The target is the plasmid stabilization protein, or possibly one domain of it.

Target sequence: MEKDRFNEKFVCLSQENLKAEILSIEKHIPLFKNDIKKIKDKNILLRILWVMFEIEDDYTKGAMKKSDLRGIRTYKFYIDTIYYRLAYYAVEDKKDISIVFLSIEKREDIYDKLKIYFSKKKTLLKEIKKYGL

Starting nanobody, numbered sequentially like the target: QVQLQESGGGLVQAGGSLRLSCAASGITFSGNVIAWYRQTPGKQRERIAIILLSGGTLYVDSVKGRFTISRDDAKNTMYLQMNSLIPEDTAVYYCNLRERINGLYRRFWGRGTQVTVSS

This is the structural model for those sequences.
Amino acid sequence: MEKDRFNEKFVCLSQENLKAEILSIEKHIPLFKNDIKKIKDKNILLRILWVMFEIEDDYTKGAMKKSDLRGIRTYKFYIDTIYYRLAYYAVEDKKDISIVFLSIEKREDIYDKLKIYFSKKKTLLKEIKKYGL
Amino acid sequence: QVQLQESGGGLVQAGGSLRLSCAASGITFSGNVIAWYRQTPGKQRERIAIILLSGGTLYVDSVKGRFTISRDDAKNTMYLQMNSLIPEDTAVYYCNLRERINGLYRRFWGRGTQVTVSS
């Protein structure tokens, strides 16, 4: 009985519900959707969701600009002993901010992952940069 | 025209409680993501509580177990119940609504209400 108020609120947030929330919060590419689908740990999904809101509050938190992936940002955060990197693109148009989530990865090679992905999907990268999808 | 208006702030002793309200006009809380933020001078606004599209709630660790976000759709009002207040909770509190329109998000902010917790 005494723990019902905490458990009751989080009981509505199953693994499937958390994935649905993550994928409904903001625009994303198929790579991100596939990355999220692979995550089975509910605590990791909760942390990702919270970090996505932090990025929406201040998209400059992840400032990583590279030559051929210029404009893409990565935000690094810690879950227990594992570093995660969340990659996204943000387009600011006067009064609106549009964010497109690209990938979530615990390996340090997220840059190479994105380079390979976009080398095969150049039209998608142009659309993200021009329209913010 | 969208307007969000906070009320219920004020001065309170440490250990006390306050209930903040935010009334909305020109937009509904139902069907949108809604949140409470706070800001101390010289710092960025911090999101402290949020109601998700599913109805689930999330809190930052510093307020978890002490603060409760809720809404009353019939009154188009959301609330923040703040218990066991400490001086570190002193801030301007803002209600926030995030509206989804055709793949774009628009954020709406209240004017803010000051909460001051004395030791």
């Amino acid at each position: 009985m005494e723990k019902d108020r905490f458990n009751e609120k989080f009981v509505c947030l199953s693994q499937e519900n958390l994935k649905a929330e993550i994928l409904s919060i903001e625009k994303h590419i198929p790579l991100f959707k596939n990355d999220i689908k692979k995550i089975k740990d509910k605590n990791i999904l909760l942390r990702i969701l919270w970090v996505m809101f932090e990025i929406e509050d201040d998209y400059t938190k992840g400032a990583m600009k590279k030559s051929d992936l210029r404009g893409i940002r990565t935000y690094k955060f810690y879950i227990d002993t594992i570093y995660y990197r969340l990659a996204y693109y943000a387009v600011e148009d006067k009064k609106d901010i549009s964010i497109v989530f690209l990938s979530i990865e615990k390996r340090e090679d997220i840059y190479d992952k994105l380079k390979i992905y976009f080398s095969k999907k150049k039209t998608l990268l142009k659309e993200i940069k021009k329209y913010g999808l | 025209q969208v307007q969000l208006q906070e009320s219920g702030g004020g001065l309170v002793q440490a250990g006390g409680s306050l209930r903040l309200s935010c009334a909305a006009s020109g937009i509904t809380f139902s069907g949108n993501v809604i949140a409470w933020y706070r800001q101390t001078p010289g710092k960025q606004r911090e999101r402290i509580a949020i109601i998700l599209l599913s109805g689930g709630t999330l809190y930052v660790d510093s307020v978890k177990g002490r603060f409760t976000i809720s809404r009353d759709d019939a009154k188009n009002t959301m609330y923040l119940q703040m218990n066991s207040l400490i001086p570190e909770d002193t801030a301007v509190y803002y209600c926030n609504l995030r509206e989804r329109i055709n793949g774009l998000y628009r954020r709406f902010w209240g004017r803010g209400t000051q909460v001051t917790v004395s030791s």

All structures and binding effects described here come from computation, not from measurement.

Q: What do Y105Q and R106P, both in the binder's CDR3, do?

A: Predicted binding is essentially unchanged. Q105 keeps the tyrosine's hydrogen bond to the backbone of target I25 and adds one to E26, but stops packing against I25. Proline, having no charge, loses the salt bridge to target D96. Gains and losses may cancel, and the starting design remains the parent.

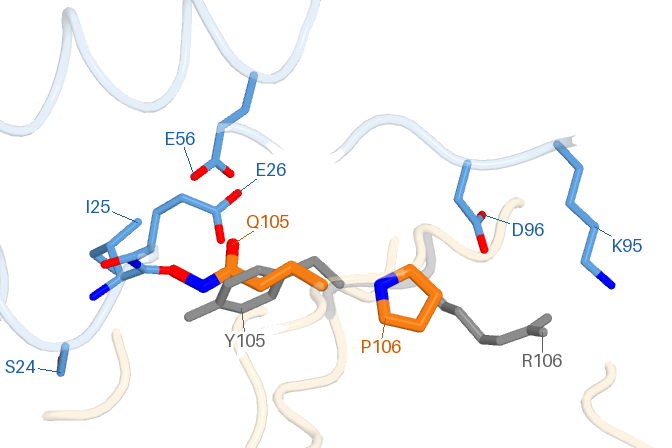
Y105Q and R106P near target I25, E26 and D96, with old side chains gray, new ones orange and target residues blue. Each close-up shows one of several predicted models, with close polar atoms joined by dashes; a bond that most other predictions lack is treated as absent in the text.

Q: How does I50P in CDR2 fare?

A: Predicted binding is improved. Isoleucine rests against target F53, whereas proline contacts both F53 and W50, and binder L58 now reaches target L46. Proline's compact ring often sits well against aromatic faces, which may explain the gain. This mutant becomes the parent.

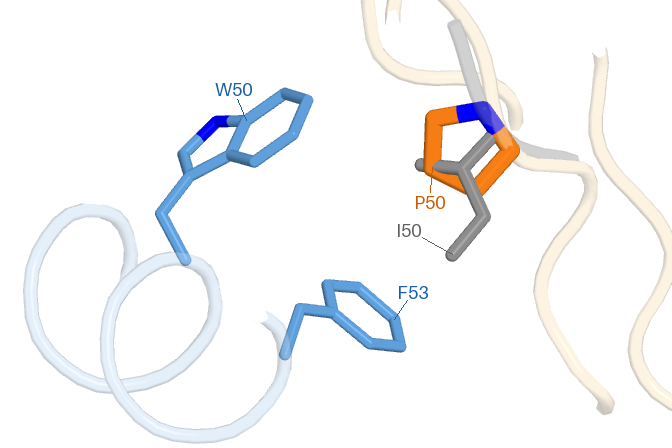
I50P beside target W50 and F53.

Q: What about G55I in CDR2 with L104M in CDR3?

A: The pair is expected to hurt. I55 adds contacts with target L13, N17 and E21, and M104 adds target I97 to its neighbors D96 and S98. However, the binder shifts, and its L52 leaves target L49. The added bulk may disturb the fit, though neither substitution is tested alone. Both are dropped.

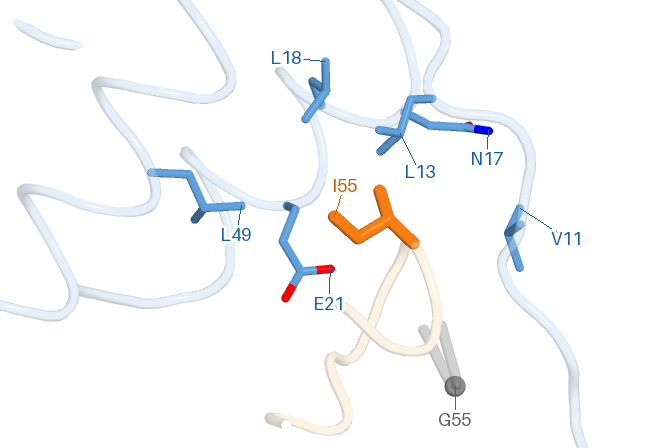
G55I near target L13, N17 and E21, with the old binder laid onto the new pose.

Q: What happens with L53Y in CDR2, plus E99K and Y105F in CDR3?

A: Together they give a predicted gain. L53 packs on target I25, while the larger tyrosine covers S24 as well. F105 gives up this parent's hydrogen bond to the backbone of target E56, keeps its contacts with E56, I97 and I99, and adds E26. Binder position 99 has no steady contact either way, though lysine may suit the acidic surface. The credit cannot be divided, and all three are carried forward.

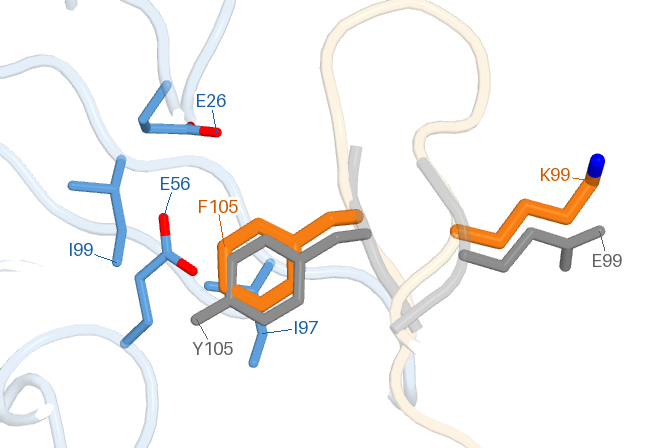
Y105F and E99K, with target E26, E56, I97 and I99.

Q: And V33Q with I34T, in CDR1?

A: Predicted binding stays about level. Valine packs against target I25, whereas the polar glutamine only grazes I25, F53 and E56. Binder position 34 makes no lasting contact before or after. A new salt bridge from binder R47 to target E56 may offset the lost packing. The parent is retained.

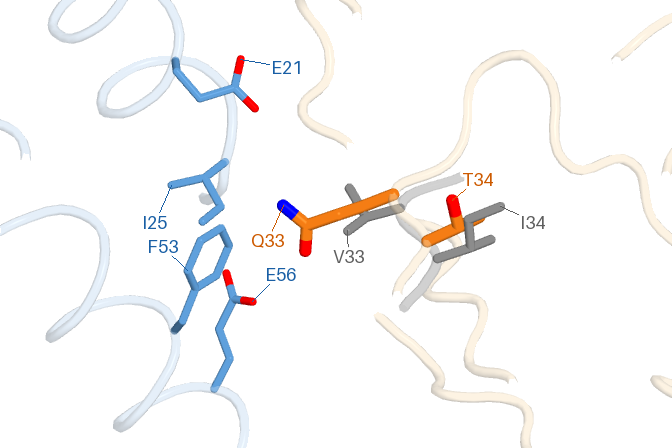
V33Q and I34T, with target I25, F53 and E56.

Q: What is the effect of Y59F in CDR2?

A: It is computed to be strongly unfavorable and is not kept. Tyrosine only brushes target W50, and phenylalanine only brushes W50 and F10, so the local contacts do not explain the drop. Farther away, binder Y53 loses target I25, while binder R100 loses I25 and E26 and approaches the like-charged K27. The effect may be indirect.

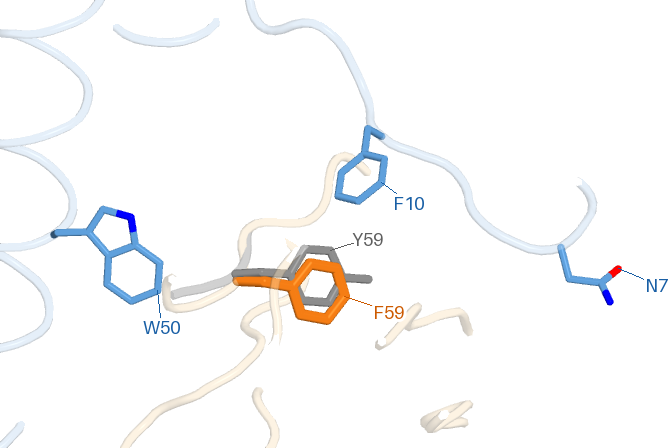
Y59F near target N7, F10 and W50.

Q: How do S54G and T57A in CDR2 compare with the parent?

A: Predicted binding is reduced. Serine hydrogen-bonds to target E21 through both backbone and side chain, but glycine can offer only its backbone. Alanine loses a faint contact with target F6. The missing serine hydroxyl is a plausible cause, although it is not isolated here. The parent stays.

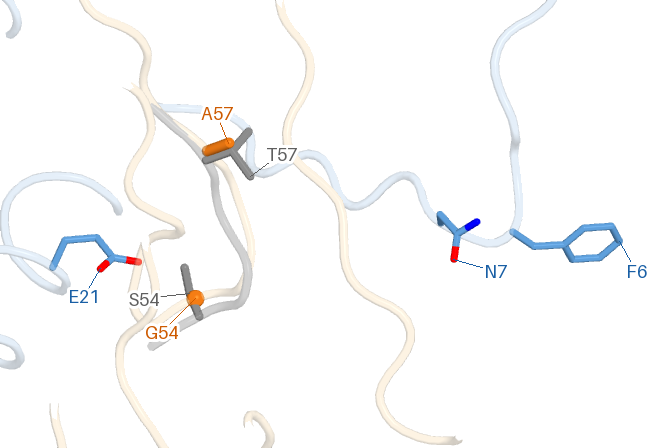
S54G and T57A, with target F6, N7 and E21.

Q: What if L58I accompanies Y59F in CDR2?

A: The result is a large predicted loss. Leucine spans target L46, L49 and W50, while isoleucine, which branches closer to the backbone, reaches only W50. F59 has no steady contact, and the binder shifts. Since Y59F alone is already computed to be very costly, the share due to L58I is unclear. Neither is kept.

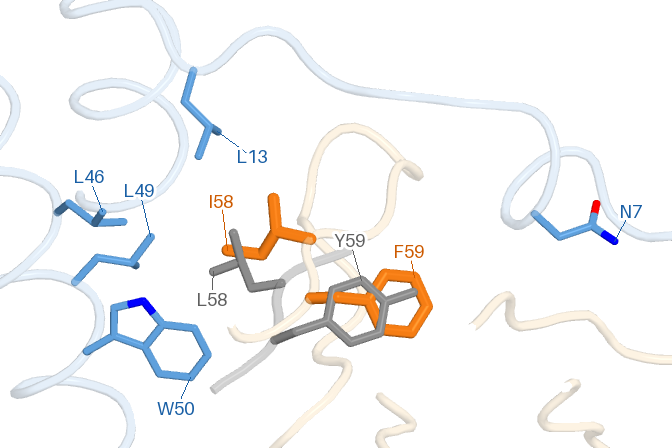
L58I and Y59F near target L46, L49 and W50.

Q: What comes of I34T in CDR1 with R100Y in CDR3?

A: This combination is expected to help. T34 again makes no steady contact. Tyrosine surrenders the arginine's salt bridge to target E26 and hydrogen bond to the I25 backbone, and merely skims K27. Elsewhere, binder R47 gains a salt bridge to target E56 and binder F105 settles against I25, though other contacts disappear. Removing a positive charge near target K27 might help, but the contacts give no clear explanation. This mutant becomes the parent.

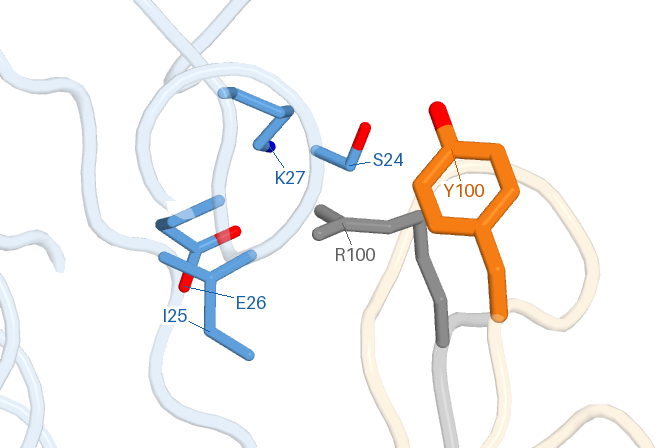
R100Y near target I25, E26 and K27.

Q: What does G103V in CDR3 do?

A: It leaves predicted binding much the same. Glycine's backbone hydrogen bond to target K27 gives way to valine packing on target Y131. Binder R98 gains a salt bridge to target E26, but it and F105 stop packing on I25. This looks like an even trade, and G103 stays.

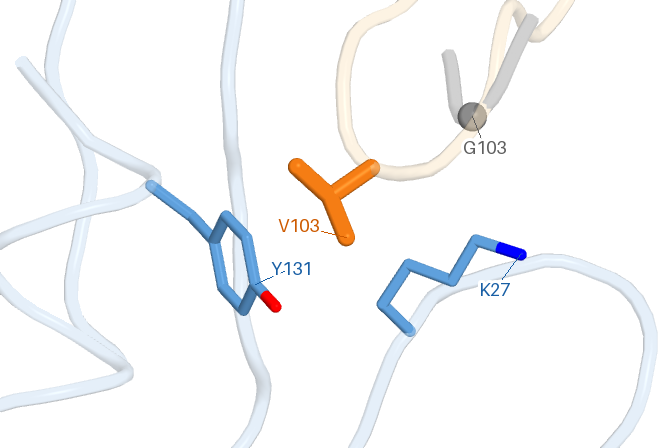
G103V with target K27 and Y131.

Q: How do P50K and Y53F in CDR2 fare alongside F105L in CDR3?

A: Predicted binding is sharply reduced. In the parent, P50 lies against target W50 and F53, Y53 against S24 and I25, and F105 against I25 and E26. The mutant cannot be placed reliably, so its contacts are unknown. A charged lysine crowding the aromatic patch is one possible cause. All three are discarded.

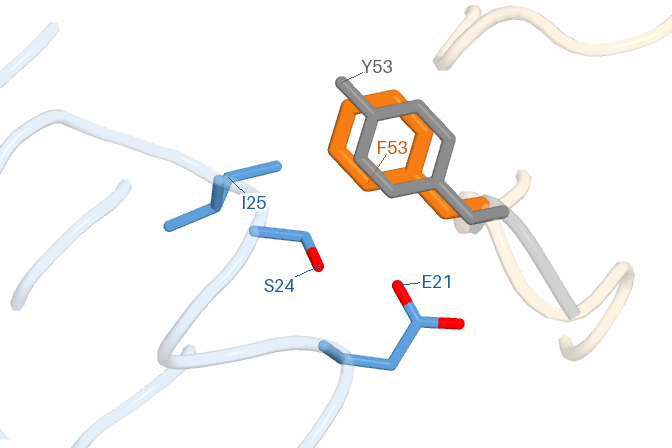
Y53F near target E21, S24 and I25, with the mutant laid onto the parent's pose.

Q: What about R98W and L104H in CDR3?

A: They are computed to be unfavorable. Tryptophan keeps the hydrogen bond to the backbone of target I25 but cannot form arginine's salt bridge to E56, and binder R47 loses its bridge to E56 too. H104 trades packing on target D96 and S98 for a hydrogen bond to S98. Lost charge pairing may contribute, and the parent stands.

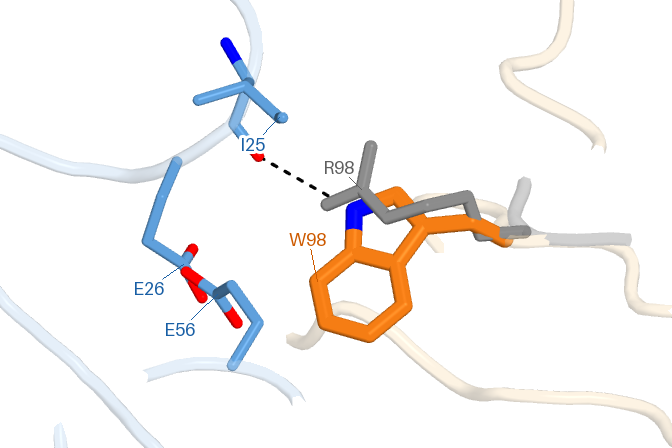
R98W near target I25, E26 and E56.

Q: And R98K on its own?

A: Predicted binding is about unchanged. Lysine packs less against target I25 and E56, but preserves both the hydrogen bond to the I25 backbone and the E56 salt bridge. This suggests that positive charge matters more here than arginine's exact shape. R98 is retained.

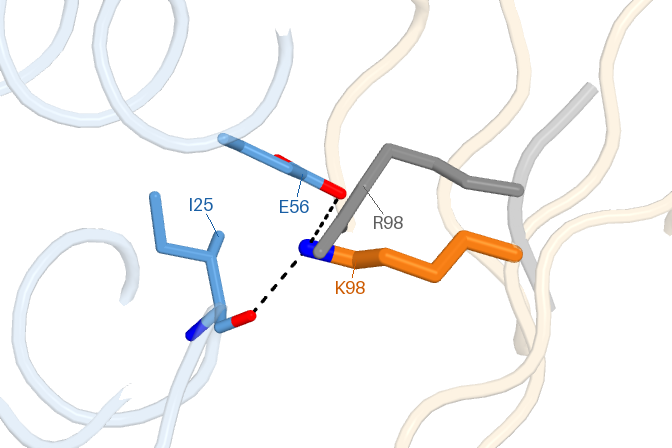
R98K with target I25 and E56.

Q: What follows from Y59L in CDR2 with R107H in CDR3?

A: The pair is computed to be roughly neutral. Leucine only grazes target N7 and W50. Histidine replaces arginine's salt bridges to target E56 and D57 with a hydrogen bond to E56, so those bridges appear dispensable here. Leucine also lacks a hydroxyl, so losing that group cannot by itself explain the Y59F result. The parent is unchanged.

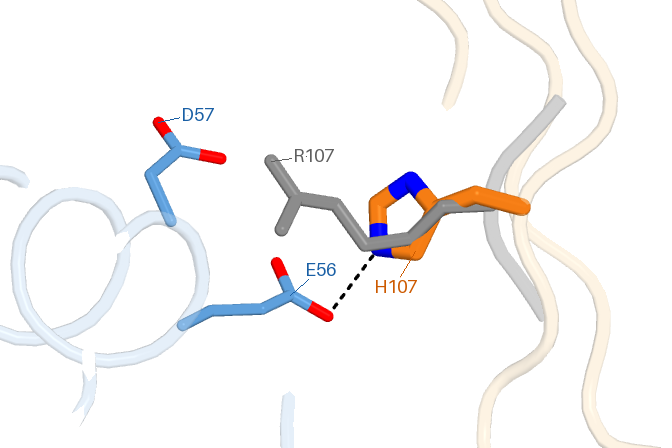
R107H near target E56 and D57.

Q: What do Y53D in CDR2 and F105H in CDR3 do?

A: They are expected to hurt considerably. D53 hydrogen-bonds to target S24, but loses tyrosine's packing on S24 and I25 and puts a negative charge beside E21. H105 exchanges packing on target I25 and E26 for hydrogen bonds to E26 and the I97 backbone, and the binder shifts. Repulsion and lost nonpolar contact probably outweigh the new bonds. Neither is kept.

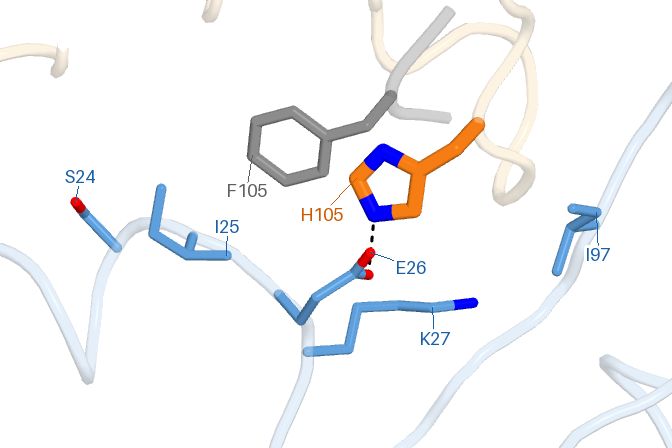
F105H near target I25, E26 and I97.

The best design carries I34T, I50P, L53Y, E99K, R100Y and Y105F. Its modelled interface is confident, and its predicted binding is much improved over the start.

Final sequence: QVQLQESGGGLVQAGGSLRLSCAASGITFSGNVTAWYRQTPGKQRERIAPILYSGGTLYVDSVKGRFTISRDDAKNTMYLQMNSLIPEDTAVYYCNLRKYINGLFRRFWGRGTQVTVSS

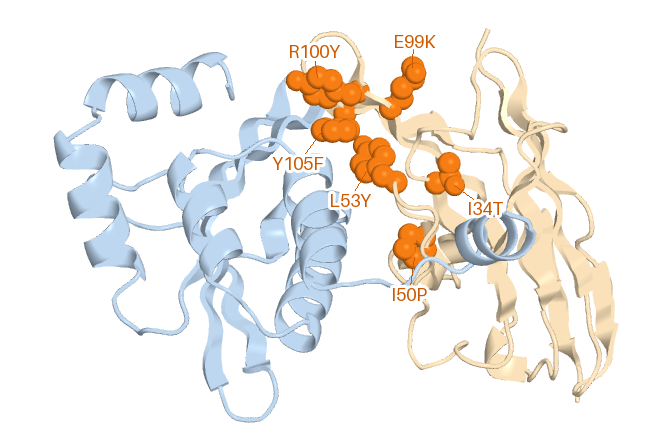
The final complex, with the target pale blue, the binder pale orange and side chains that differ from the start as orange spheres.

The predictions favor nonpolar cover for the target's helical patch of L46, L49, W50 and F53, supplied by binder P50, L52, L58 and V60. Of the gains, only proline at 50 is isolated. Around target S24, I25 and E26, they favor the aromatic binder residues Y53 and F105. Target E21 takes hydrogen bonds from binder S54, while acidic E56 and D57 are met by binder Y37, R47 and a positive side chain at 98, either arginine or lysine. Binder positions 33, 103, 106 and 107 appear more tolerant.

The predictions argue against phenylalanine at binder position 59. Less certainly, because these substitutions come in combinations, they also disfavor lysine at 50, an acid at 53, glycine at 54, added bulk at 55 and an uncharged residue at 98.